The site on this type II toxin-antitoxin system RelE/ParE family toxin mixes two kinds of chemistry. Its largely helical surface exposes aliphatic and aromatic side chains among several acidic ones, so a binder has to cover nonpolar surface while leaving nearby carboxylates with either water or a polar partner. The binder here is a nanobody (VHH).

Target sequence: MELKIFWSQLAEDQLIDIFQAGVKIAKKIVTDIVDKTIDIDKNPKIGQTEELLKDRKQEFRYLVSSNYKIIYYINLETQRIVIANVFDTRQNPEKLSETK

Starting nanobody: DVQLVESGGGLVQPGGSLRLSCAASGDIFIILLMGWYRQAPGKQRELVATIRSSGRINYADSVKGRFTISRDNAKNTVYLQMNSLRPEDTAVYYCNALAILSDRRVREYWGQGTLVTVSS

The predicted pose of the binder on its target:
Amino acid sequence: MELKIFWSQLAEDQLIDIFQAGVKIAKKIVTDIVDKTIDIDKNPKIGQTEELLKDRKQEFRYLVSSNYKIIYYINLETQRIVIANVFDTRQNPEKLSETK
Amino acid sequence: DVQLVESGGGLVQPGGSLRLSCAASGDIFIILLMGWYRQAPGKQRELVATIRSSGRINYADSVKGRFTISRDNAKNTVYLQMNSLRPEDTAVYYCNALAILSDRRVREYWGQGTLVTVSS
């Protein structure tokens, strides 16, 4: 079975928001986040279960890069690893509910 | 890898119009963001306009109402329609892109620039 990585529109916008923040290290932060995702298809359960979204049917997992949680799930019907949310942990955790 | 190629620069009178184009080619998975920056002699490079893969647009205050950015996703091309040009718009205009490549890594790319001169 071959899984492909797919970025949700929310996650794309979050990468762009980080990039456009204009801080000196913004480019490195974006690069490090994306680099964390490269091998998820080879080890789909490497991330920890996201307890704040445990009631969702997707069974969300996360990896951490800097202050960001990279929220993903495995969609076997479409054979995808879906990167659903690049969440800044410095904001209110209740905003994790925007994850689709 | 990715290459950005700008075109459409030139000499134009104040009040005139130009349309810039920037085509991206290479092993692209998705272009997250495309945009235009400009740099006048002796000044720092400044943002002009950006457009996301979603179509969401941002303009610098100095060009709002005069410039329009648009994007053709099938051609991986971004356009900048510049109307009501002023001498202070004179600059080298650079295309910029943030893209995820086929190797799943993210890179930023810059074009080599196209000169726009607004002068009587």

All structures and binding effects are model predictions, and experiments might show something different. Residues are numbered sequentially along each chain, not by an antibody scheme.

In the starting design, CDR1 residues L32 and L33 lie against target I16 and its neighbors. CDR2 meets the target's acidic E12, D13 and D17 through R52, S53 and R56. CDR3 covers nonpolar target residues including W7, F19 and V34, and pairs charges with K27, D35 and D41. Each variant makes one replacement in the baseline, the best design so far, and is compared with it.

With R56→L in CDR2, predicted affinity rises. The arginine forms a salt bridge with target D17, whereas the leucine has no lasting contact with the target, so the contacts alone do not explain the gain. One possibility is that binder R52, which also pairs with D17, makes a neighboring positive charge dispensable. L56 is carried forward in the new baseline.

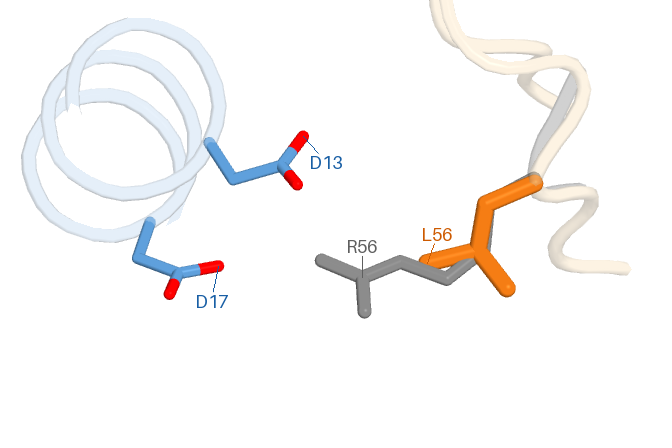
R56→L beside target D13 and D17, with the old side chain in gray, the new one in orange and target residues in blue. Here and below, any dashes link polar atoms that lie close in one sampled model; the text goes by what most predictions agree on, which may be fewer bonds.

R52→W, also in CDR2, ranks far worse. In the baseline, R52 forms salt bridges with target D13 and D17, hydrogen bonds to the D13 backbone and to Q20, and rests against I16. With tryptophan, the model cannot place the nanobody reliably. A rigid, neutral indole presumably cannot reproduce a network that relies on arginine's charge, reach and hydrogen bond donors.

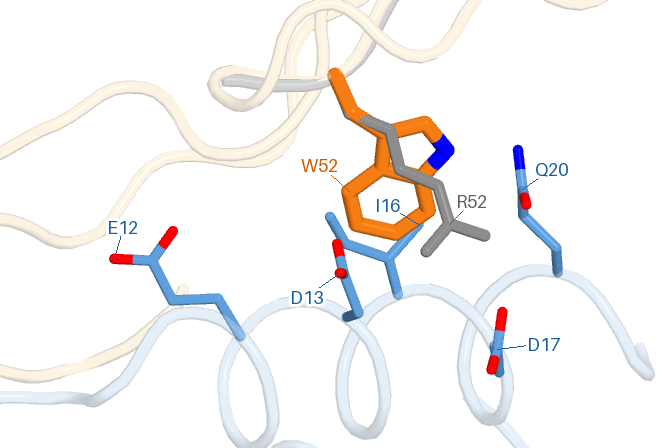
R52→W, laid onto the baseline pose, with target E12, D13, I16, D17 and Q20.

The CDR3 replacement R104→G is computed to be unfavorable. R104 lies along target I5 and I38, hydrogen bonds to the I38 backbone and pairs with D41. Glycine only grazes V34 and I38, and a new contact between binder L32 and target L15 does not make up the difference. The loss probably reflects both jobs of the arginine: its methylene groups cover nonpolar surface while its tip engages polar groups.

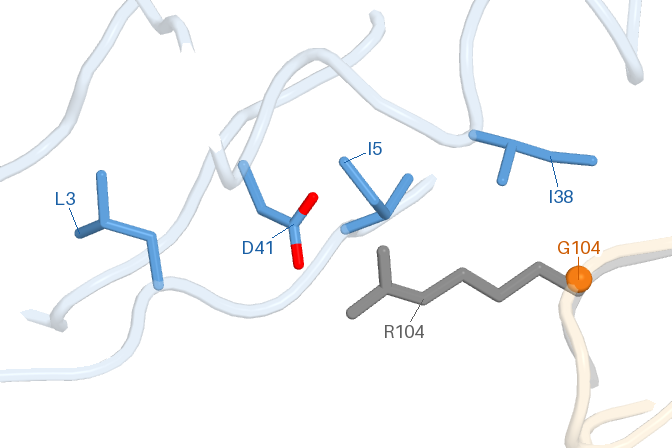
R104→G near target L3, I5, I38 and D41.

R104→W makes the nanobody far less likely to bind, by the model. Tryptophan still contacts target I5 and I38, but the backbone hydrogen bond and the D41 salt bridge disappear. Elsewhere, binder I100 moves from target W7 to V34, and binder L32 picks up L15. Since glycine costs less, the ring seems to add a penalty of its own, perhaps by displacing the loop.

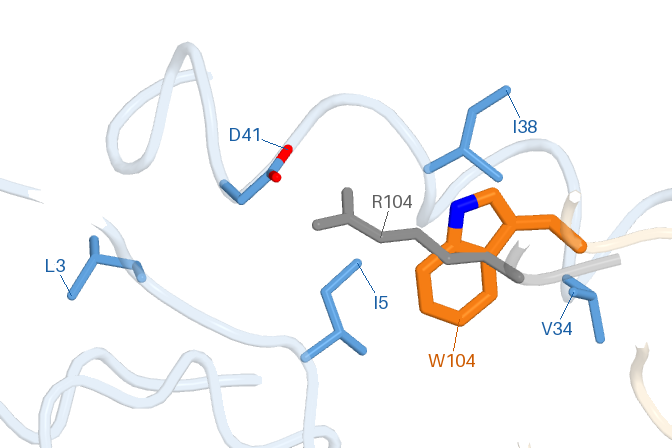
R104→W among target L3, I5, V34, I38 and D41.

A99→I in CDR3 ranks better. Neither alanine nor isoleucine keeps up any contact with the target, but other binder residues gain some: I30 meets target W7, L32 reaches L15, and S53 hydrogen bonds to Q9. This suggests an indirect effect, in which the larger, branched side chain supports the binding loops in a more suitable arrangement. The baseline now carries both L56 and I99.

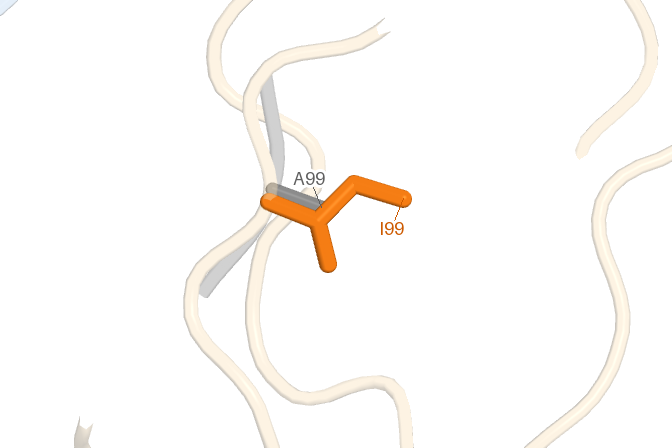
A99→I, with no target residue near enough to be drawn.

In CDR1, L33→Y is expected to hurt binding. Tyrosine touches the same target residues as leucine, I16, F19 and Q20, while binder V106 loses its contact with target T31. The longer, flat side chain may fit this patch less well and nudge CDR3 away from part of its site. Keeping the same neighbors does not guarantee the same quality of fit.

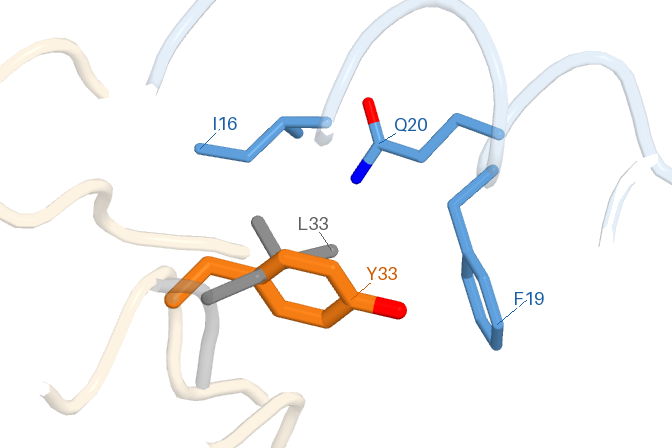
L33→Y against target I16, F19 and Q20.

Predicted affinity falls sharply with I100→N in CDR3. Isoleucine sits against target W7, whereas asparagine finds no stable partner on the target. The contacts that arrived with I99 also vanish (binder I30 with W7, L32 with L15, and S53 with Q9), although binder E108 gains packing against K27. A polar amide is probably a poor substitute for hydrocarbon beside the indole, and the disturbance appears to spread to the other loops.

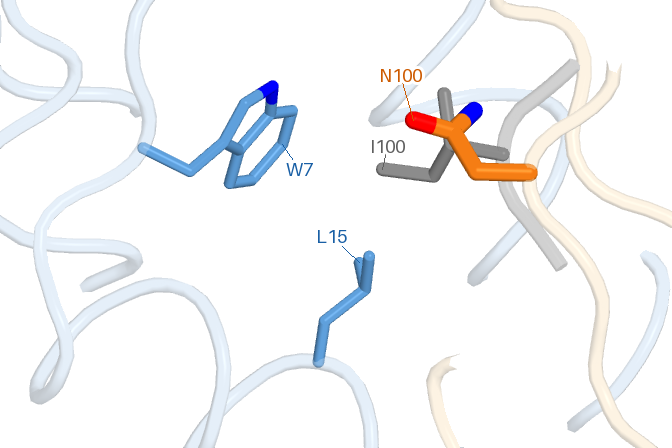
I100→N beside target W7 and L15.

L32→D in CDR1 is computed to be strongly unfavorable. The baseline leucine nestles among target E12, L15 and I16, and the aspartate variant yields no trustworthy bound arrangement. A carboxylate here would have to shed water next to nonpolar side chains while approaching the negative charge of E12, and either cost could contribute.

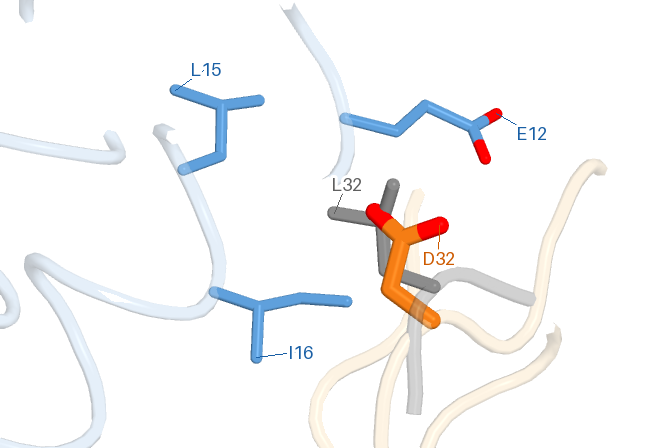
L32→D with target E12, L15 and I16.

L32→N also ranks far worse. Asparagine retains contact with target I16 but gives up E12 and L15, and binder R104 loses both its packing and its backbone hydrogen bond at target I38. Because asparagine is neutral, charge repulsion cannot account for both results at this position. The likelier shared cause is the loss of leucine's well-fitted nonpolar surface.

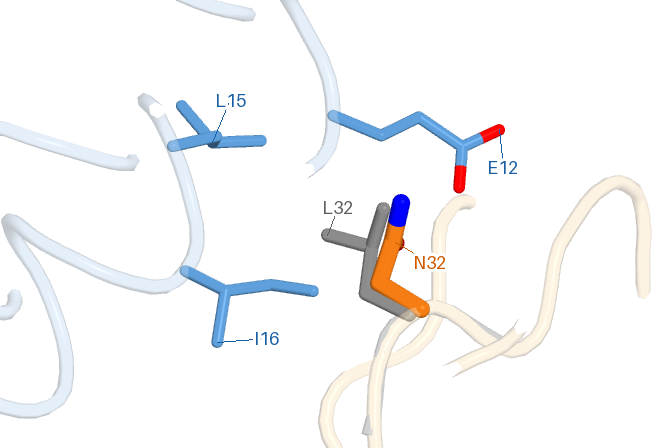
L32→N next to target E12, L15 and I16.

F29→M in CDR1 leaves predicted affinity about the same. Phenylalanine and methionine each only brush target I5 and W7, and an added contact between binder I30 and target E12 brings no clear benefit. Position 29 appears to lie at the rim of the interface, where the exact shape of the side chain matters little. The baseline keeps F29.

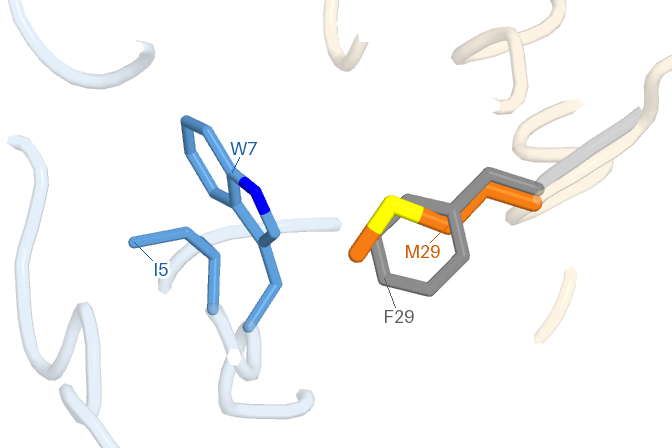
F29→M near target I5 and W7.

F29→Y likewise ranks about level with the baseline. Tyrosine engages the target more than phenylalanine does, leaning on K4 and hydrogen bonding to the I5 backbone. An exposed hydrogen bond often just replaces one made with water, which may be why the added contacts earn nothing evident. This replacement is not carried forward either.

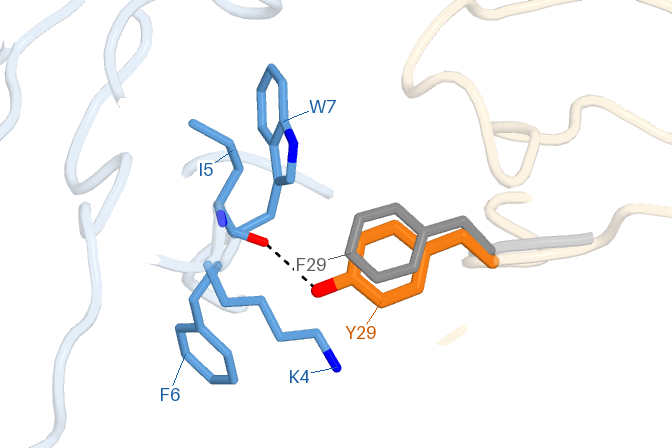
F29→Y alongside target K4, I5, F6 and W7.

With L32→F, the nanobody is much less likely to bind, by the model. Phenylalanine keeps leucine's contacts with target E12, L15 and I16 and extends to W7. However, binder I30 and I100 both lose W7, and S53 loses its hydrogen bond to Q9, while E108 gains packing against K27. The ring seems to reach W7 at its neighbors' expense. Taken with aspartate and asparagine, this suggests that position 32 depends on size and shape as well as nonpolar character.

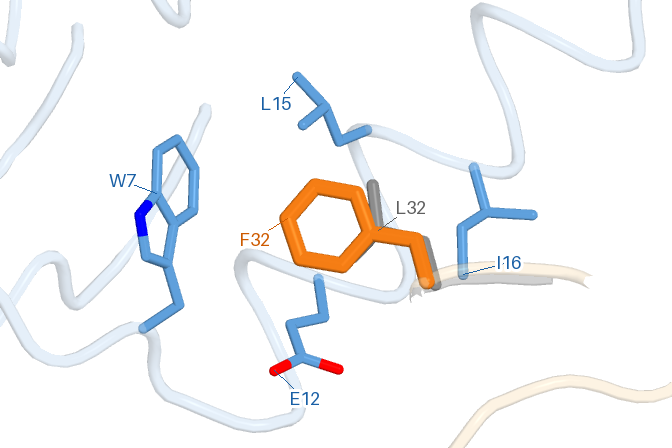
L32→F among target W7, E12, L15 and I16.

R104→F produces a large fall in predicted affinity. Of the arginine's interactions with target I5, I38 and D41, only the packing against I38 survives. Binder R105 also loses its salt bridge to D35 and its contact with I38, I100 trades W7 for V34, and I30 gains E12. Both aromatic replacements thus remove the polar interactions at 104 and separate I100 from W7, supporting the inference that a ring here disturbs CDR3 more than glycine does.

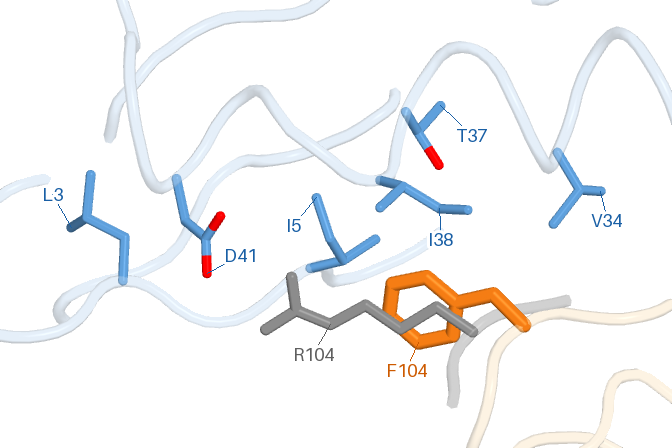
R104→F with target L3, I5, V34, T37, I38 and D41.

Next door in CDR3, D103→V ranks worse. Aspartate makes only a glancing contact with target I38, and valine makes none that persists, so the interface offers little explanation. Aspartate may suit the loop's turn or its exposure to water better than a branched nonpolar residue does, but that is conjecture.

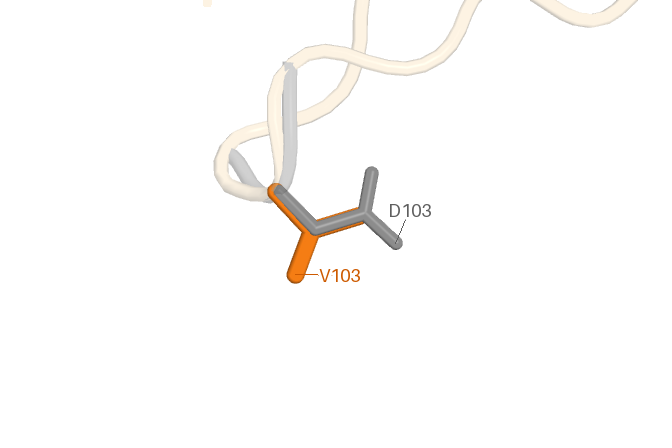
D103→V, with no target residue within drawing distance.

R52→M in CDR2 is expected to hurt binding greatly. The model finds no dependable placement for this variant, in contrast to the arginine's network with target D13, I16, D17 and Q20. Methionine is long and flexible, but has neither a charge nor side-chain hydrogen bond donors. Since it fares as poorly as tryptophan, the missing guanidinium group is a better explanation than bulk alone.

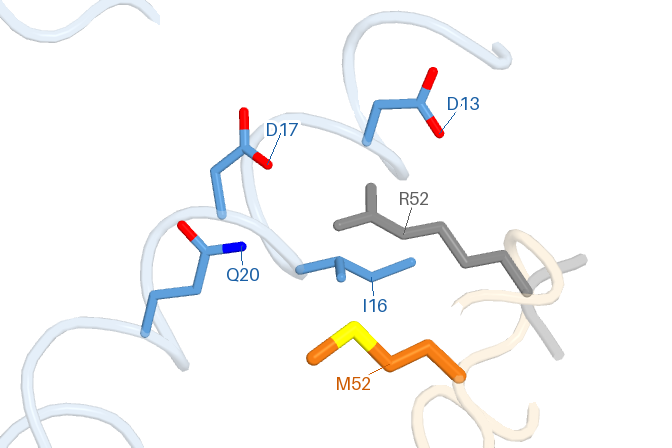
R52→M beside target D13, I16, D17 and Q20.

For L33→D in CDR1, predicted affinity falls steeply. Aspartate still touches target I16 and forms a hydrogen bond to Q20, but leucine's contact with F19 is gone. CDR3 changes too: I100 shifts from target W7 to V34, R104 loses its hydrogen bond to the I38 backbone, and R105 no longer pairs with D35. A short, charged side chain probably covers this patch poorly. With tyrosine also unfavorable, a medium-sized aliphatic residue looks like the best match among those tried.

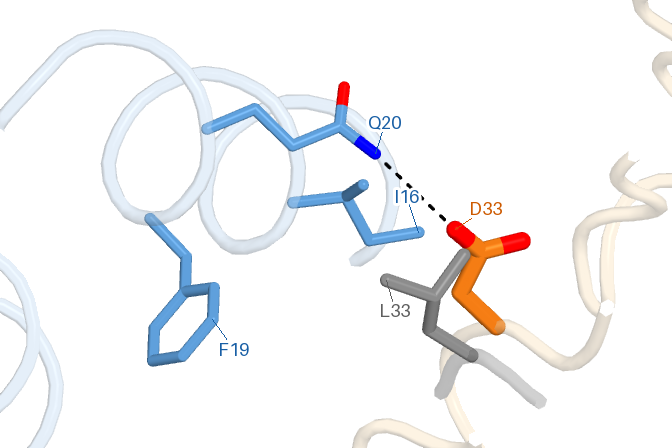
L33→D near target I16, F19 and Q20.

S53→F in CDR2 is computed to be highly unfavorable. Serine hydrogen bonds to target Q9 and E12, whereas the phenylalanine variant has no convincing modelled complex. The replacement removes the hydroxyl and introduces a large ring at a close polar contact. Either change could be responsible, and this variant does not separate them.

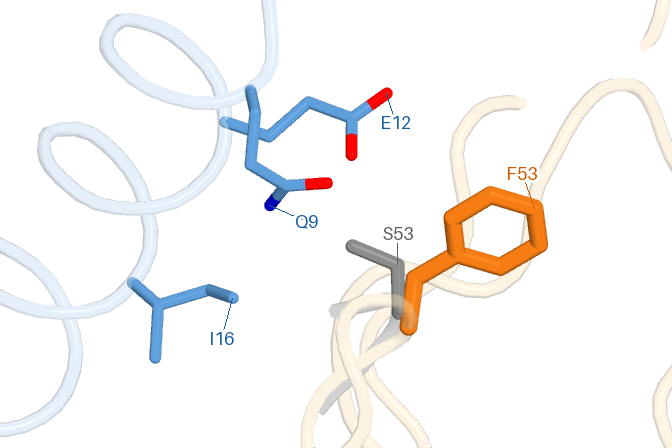
S53→F with target Q9, E12 and I16.

The best design overall carries R56→L and A99→I. It ranks far better than the starting nanobody, and its interface is predicted with confidence.

Final sequence: DVQLVESGGGLVQPGGSLRLSCAASGDIFIILLMGWYRQAPGKQRELVATIRSSGLINYADSVKGRFTISRDNAKNTVYLQMNSLRPEDTAVYYCNALIILSDRRVREYWGQGTLVTVSS

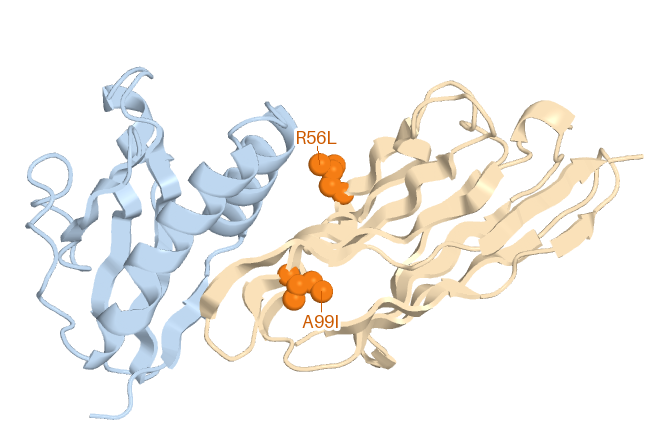
The whole final complex, with the target in pale blue, the binder in pale orange and the side chains from R56→L and A99→I as orange spheres.

The predictions favor a binder that covers this target's nonpolar surface with closely fitting aliphatic side chains: leucine at 32 against target L15 and I16, leucine at 33 against I16 and F19, and isoleucine at 100 against W7. Around them, they favor specific polar partners: arginine at 52 for target D13, D17 and Q20, a small hydrogen-bonding serine at 53 for Q9 and E12, and arginine at 104 for D41 and the I38 backbone. Binder I30, S54, L98, R105, V106 and E108 complete the modelled interface, although no variant tests them directly.

Both predicted gains come from residues that end up without lasting target contact, L56 and I99, so positions next to the interface deserve attention. They are not all free to change: aspartate is preferred to valine at 103, while position 29 accepts methionine or tyrosine without clear benefit. The predictions argue against polar or charged replacements at 32, 33 and 100, against aromatic rings at 32, 33, 52, 53 and 104, and against giving up the arginine at either 52 or 104.